Researcher: The target is a zinc finger CHC2-type domain-containing protein from Muribaculaceae: MTIDEIRKIPLVEFLNQLGYQPTGRDSKGLWFYSPYRNERKPSFHVNPRKNVWFDFGSGAGGDIFTLAGELCNSGEFMRQAEYIAEKMKMPVEKPYKPVPFIEQPTFENLMVSNLESPALLKYLADRGIPRNIAQRWCVQVNYRLHGKDYYAIGFENSAHGFELRYPNKNKIQTSSVKPILCSQFYI

The starting minibinder is: SLYKELKAGGLEGVLNFMKKELMKTLAELDKKGNDKLKKEVKDIFLDFFLDILDIKKDNGLSSEEKFEKGFKKAKKFMSSLIEALKSN

Predicted structure:
Amino acid sequence: MTIDEIRKIPLVEFLNQLGYQPTGRDSKGLWFYSPYRNERKPSFHVNPRKNVWFDFGSGAGGDIFTLAGELCNSGEFMRQAEYIAEKMKMPVEKPYKPVPFIEQPTFENLMVSNLESPALLKYLADRGIPRNIAQRWCVQVNYRLHGKDYYAIGFENSAHGFELRYPNKNKIQTSSVKPILCSQFYI
Amino acid sequence: SLYKELKAGGLEGVLNFMKKELMKTLAELDKKGNDKLKKEVKDIFLDFFLDILDIKKDNGLSSEEKFEKGFKKAKKFMSSLIEALKSN
């Protein structure tokens, strides 16, 4: 079962599999007791057509992965996917086989670390990305190119590699690397 | 201004702010026992929530464009909320 197939699992079917039944309905969907909080009134709403939920008791909402995150207490996407597959008794297909790390002839000494560079954090903050969001969703990538050392902001892409962004003067290079190669891009 | 305060958090910041406003409104309506108005407020918010999710999924929009669209939807939500509160 692929990630896209998991995304299509109806929330109502997922909730039924977990032992939850609707307690009411309205013109936009179905009401449930929260599957992850104790409450006296049903505050958990599912829109079956859009396959999304909102919990008026907690203010949380999202798709099936976000719900799995509440249930398994994890913000990690692959753990959420594995939780859904386990509860639906379906194996999760790994992403299409990983592309081997392809060291391009011009990249050397590639290293991925936590995003802690003040310059990179300032770059992101100037563009409206707060430090706590930047450090949660991005990494720092250090590398050598043509005998010079560089560092860049890495974003994990859908192939489990990284796309890079860095404040290199008037030039930003972009490349996509699957699954473990860093990318550069131009702006 | 509210625009400036929310811009740093982008689309997610808009959503989180509106969630806070929603919870305050629902708590006040709970104190008054106004179940009909609570249902109307929840219904209006569900429309806004779907709009934000649609904006979030639109890969043709930049982060700035997503914020601008989200902020516009937030203003529409607040307008609808105020109208609902005035009617009751």

How does it sit?

Modeller: Structures and binding effects here are all computed, not measured. Binder Leu22 in helix 2, with Phe45, Leu46 and Phe49 in helix 3, covers the patch around target Phe54 and Phe56. Binder Asp43 and Asp47 form salt bridges with target Lys28.

Researcher: In helix 3, binder Lys42 touches target Phe56, and Leu46 touches target His45 and Phe56. What about alanine in place of Lys42 and valine in place of Leu46?

Modeller: That is predicted to weaken binding greatly. No reliable pose emerges, perhaps because shorter side chains leave Phe56 uncovered.

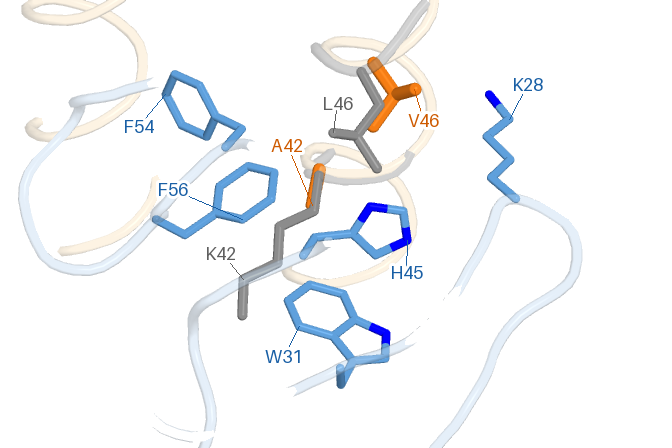
Binder Ala42 and Val46 overlaid near target His45 and Phe56, with old side chains gray, new ones orange and target residues blue. Dashes in these pictures mark polar contacts in a single prediction; the discussion ignores those that don't recur across predictions.

Researcher: And just lysine in place of Leu46?

Modeller: This too is predicted to weaken binding sharply, with no convincing placement. A charge probably suits this aromatic patch poorly.

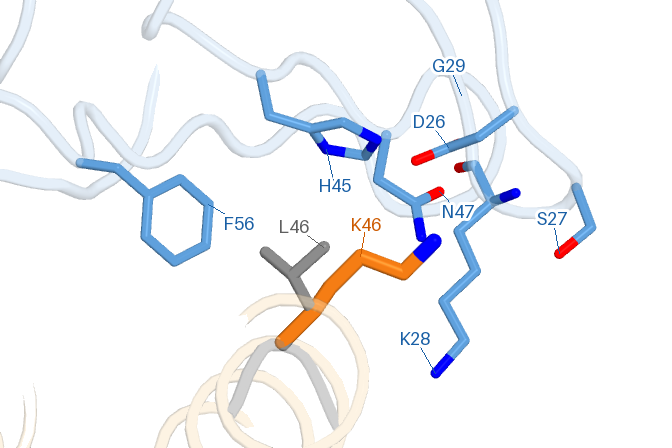
Lysine in place of Leu46, overlaid near target Lys28, His45 and Phe56.

Researcher: Binder Phe17, in helix 2, has no steady contact, while Leu50, in helix 3, touches target Lys50. Suppose we put tyrosine in place of Phe17 and phenylalanine in place of Leu50?

Modeller: The candidate is predicted to strengthen binding and becomes the running best. Tyr17 makes no steady contact, but Phe50 reaches target Lys28, Asn47, Lys50 and Val52. The broader ring may help, though neither edit is isolated.

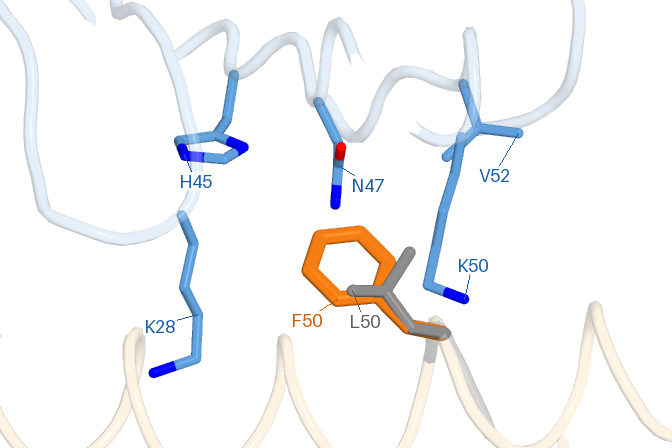
Phenylalanine in place of Leu50, with target Lys28, Asn47, Lys50 and Val52.

Researcher: What about threonine in place of that Phe50, with tyrosine in place of Asp47, which pairs with target Lys28?

Modeller: Together they are predicted to weaken binding. Tyr47 rests against Lys28 without a salt bridge, Thr50 only grazes the target, and binder Leu46 loses a contact with Lys28. Lost charge pairing and packing could both matter.

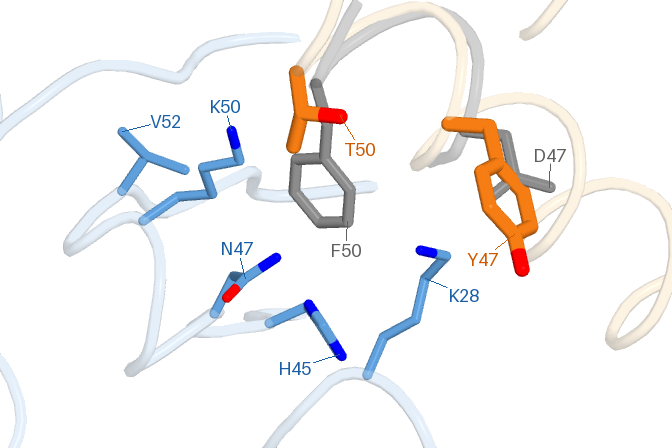
Binder Tyr47 and Thr50 near target Lys28, Asn47, Lys50 and Val52.

Researcher: Binder Leu46 now touches target Lys28, His45 and Phe56. How about glutamate in place of Leu46 and lysine in place of Asp47, Lys28's partner?

Modeller: They are predicted to weaken binding severely, leaving no dependable pose. Plausibly, Glu46 is costly to bury and Lys47 repels target Lys28.

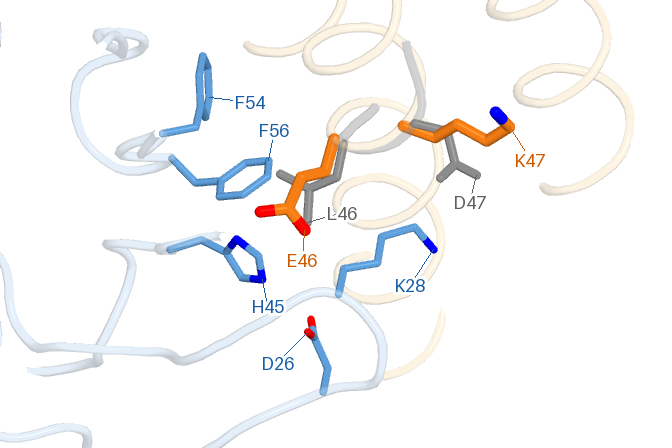
Binder Glu46 and Lys47 overlaid near target Lys28, His45 and Phe56.

Researcher: Binder Asp43 also pairs with target Lys28. What of serine in place of Asp43, plus aspartate in place of Phe50, the ring against target Val52?

Modeller: Predicted binding is about unchanged, so the running best stays. The pose shifts: Ser43 loses contact, Asp50 pairs with target Lys28 and touches Lys50, and binder Leu26 meets target Phe56. These gains may offset the losses.

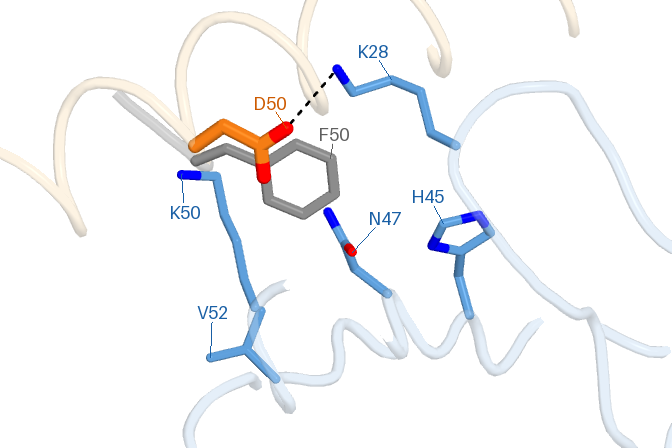
Aspartate in place of Phe50, near target Lys28 and Lys50.

Researcher: Binder Leu22 lies against target Phe54 and Phe56. What if we use asparagine in place of Leu22 and glutamate in place of neighbouring Leu46?

Modeller: The pair is predicted to weaken binding greatly, and no trustworthy pose results. Both edits make a hydrophobic surface polar, which likely explains it.

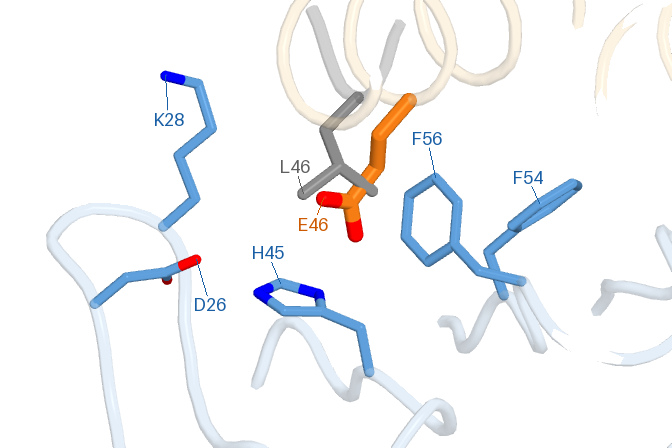
Glutamate in place of Leu46, overlaid near target Phe54 and Phe56.

Researcher: And alanine in place of Leu46, with isoleucine in place of Leu53, which touches target Val52 from helix 3?

Modeller: This candidate is predicted to weaken binding by a wide margin. Ile53 keeps its contact and binder Met23 gains target Ser58 and Gly59, but Ala46 only brushes Lys28. Losing leucine's reach to target His45 and Phe56 is the likelier cause.

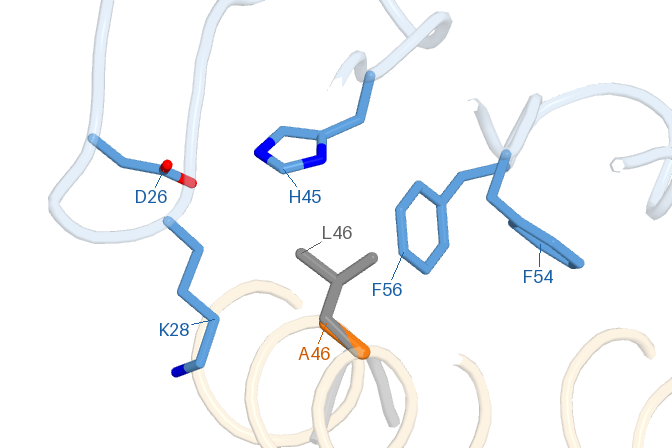
Alanine in place of Leu46, near target Lys28, His45 and Phe56.

Researcher: What does valine in place of Lys42, against target Phe56, do alone?

Modeller: It is predicted to weaken binding substantially. The pose shifts, Val42 touches target Trp31 and Phe56, and binder Met23 and Asp43 gain contacts. The contacts don't explain the loss.

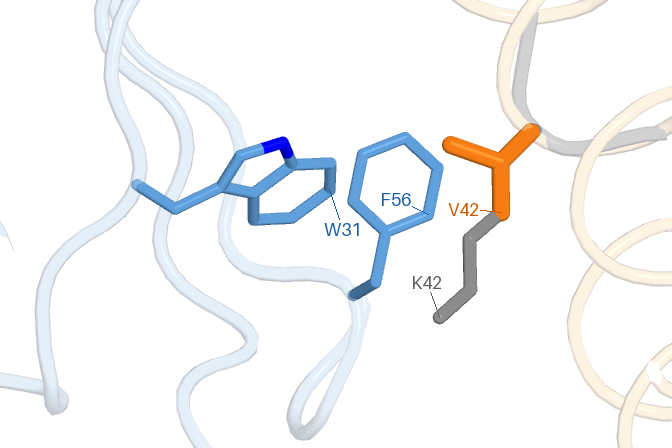
Valine in place of Lys42, with target Trp31 and Phe56.

Researcher: Binder Lys20 and Asp30, in helix 2, lack steady contacts. What about leucine in place of Lys20 and glutamate in place of Asp30?

Modeller: These edits are predicted to strengthen binding and are carried forward. Leu20 nestles against target Trp137 and Phe155, while Glu30 skims Ser158. The pose shifts, parting binder Lys19 from target Phe54, and Glu5 in helix 1 gains a hydrogen bond to target Asn132, contact with Ile133 and a salt bridge with Arg136. Leucine plausibly anchors this second patch, though the edits come together.

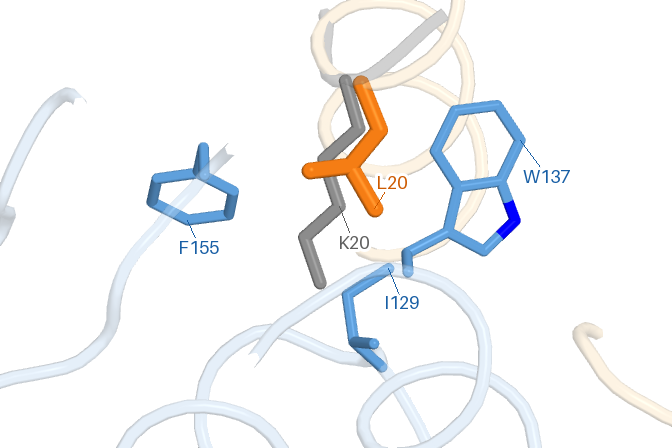
Leucine in place of Lys20, with target Ile129, Trp137 and Phe155.

Researcher: And arginine in place of Lys57, which has no steady contact from helix 3?

Modeller: That is predicted to leave binding much the same and is not kept. Arg57 only grazes target Lys50, Val52 and Asp63, apparently too lightly to matter.

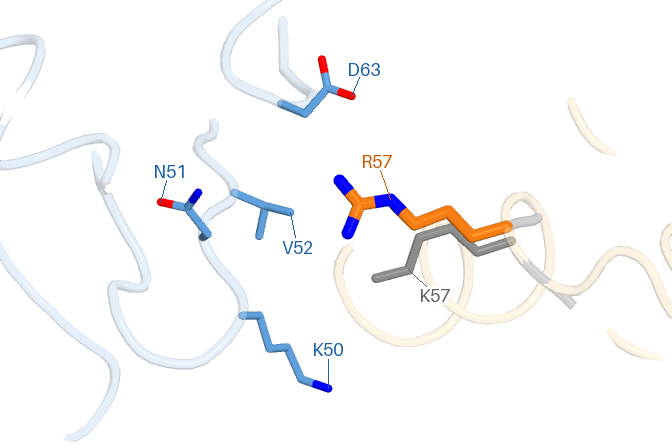
Arginine in place of Lys57, near target Lys50, Val52 and Asp63.

Researcher: In helix 1, binder Leu2 brushes target Ile133 and Leu6 rests on it. How about alanine in place of Leu2 and lysine in place of Leu6?

Modeller: The combination is predicted to weaken binding. Neither new residue holds a contact, and binder Glu5 loses its partners as the pose shifts. New backbone hydrogen bonds to target Trp137 and Glu156 seemingly cannot make up for uncovering Ile133.

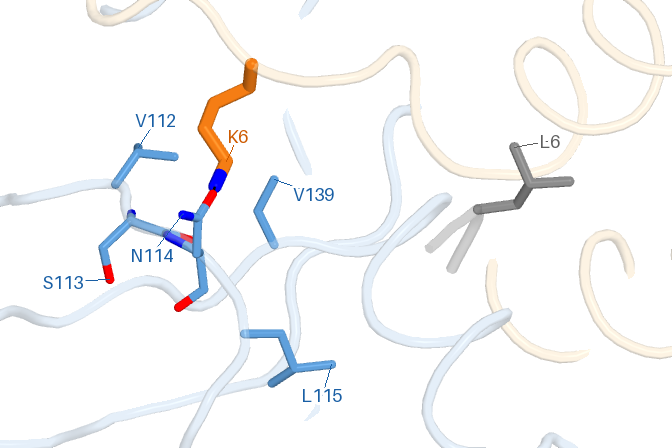
Lysine in place of Leu6, near target Val112, Asn114 and Leu115.

Researcher: Binder Glu5 engages target Asn132, Ile133 and Arg136, while Asp35, in helix 3, barely meets the target. What about proline in place of Glu5 and serine in place of Asp35?

Modeller: They are predicted to weaken binding. Neither makes steady contact, and in the shifted pose binder Leu6 leaves target Ile133, while Glu12 and Asn16 leave target Arg127. Proline cannot form the salt bridge and may distort helix 1.

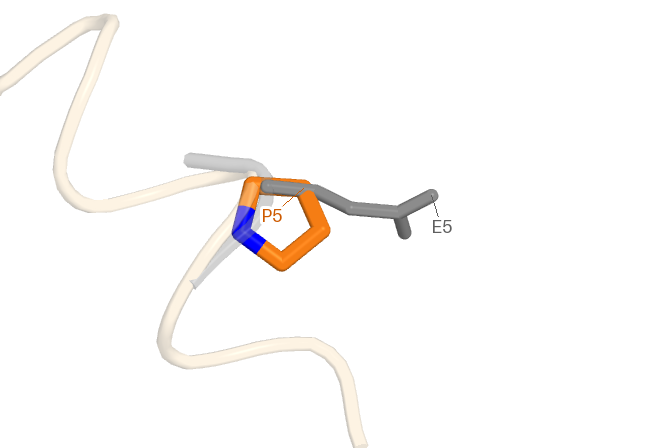
Proline in place of Glu5, with no target residue close enough to draw.

Researcher: Consider glutamate in place of Leu2, at the edge of target Ile133, and valine in place of Glu12, which touches target Arg127 from helix 2.

Modeller: Little change in binding is predicted, so the running best stands. Glu2 skims target Arg136, Val12 touches Arg127 and Ile187, and binder Leu15 also reaches Ile187. The extra packing may just balance removing a negative charge near arginine.

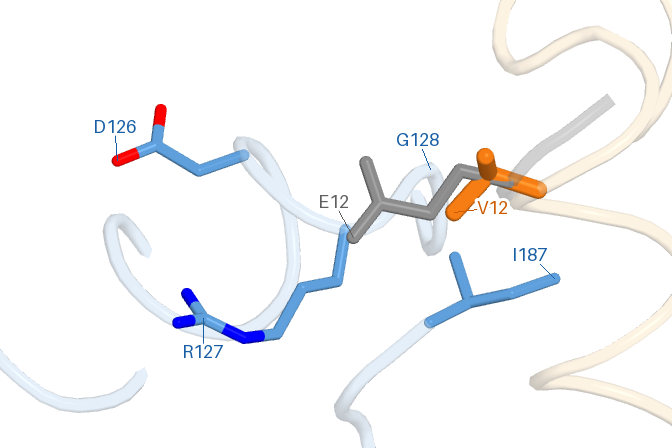
Valine in place of Glu12, with target Arg127 and Ile187.

Researcher: What about valine in place of Glu21, which lies on target Trp137 from helix 2?

Modeller: This edit is predicted to strengthen binding and is kept. Val21 touches the same tryptophan, so the gain probably comes from offering its ring a nonpolar neighbour.

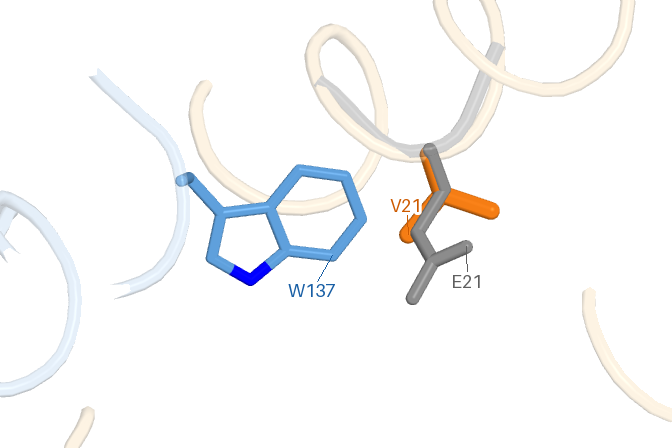
Valine in place of Glu21, with target Trp137.

Researcher: Which design is best overall?

Modeller: The one carrying Tyr17, Leu20, Val21, Glu30 and Phe50, predicted with a confident interface to bind far more strongly than the start: SLYKELKAGGLEGVLNYMKLVLMKTLAELEKKGNDKLKKEVKDIFLDFFFDILDIKKDNGLSSEEKFEKGFKKAKKFMSSLIEALKSN

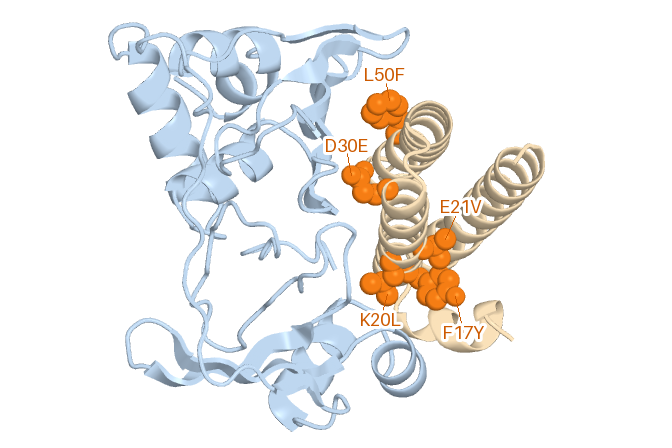
The final complex, target pale blue and binder pale orange, with side chains that differ from the start as orange spheres.

Researcher: What does this target want from a binder?

Modeller: The predictions favor covering two hydrophobic patches. Around target Phe54 and Phe56, keep binder Leu22, Phe45, Leu46 and Phe49, along with Lys42. Around target Ile133, Trp137 and Phe155, they favor Leu6, Leu20 and Val21, with Tyr17 now packing there too.

At the edges, they favor acidic partners: binder Asp43 and Asp47 for target Lys28, and Glu5 for target Arg136. Binder position 50 suits phenylalanine, though aspartate is tolerated alongside Ser43. Avoid charged or smaller residues at binder position 46 and valine at 42. Lysine at 6 and proline at 5 also look unfavorable, though each comes paired with another edit.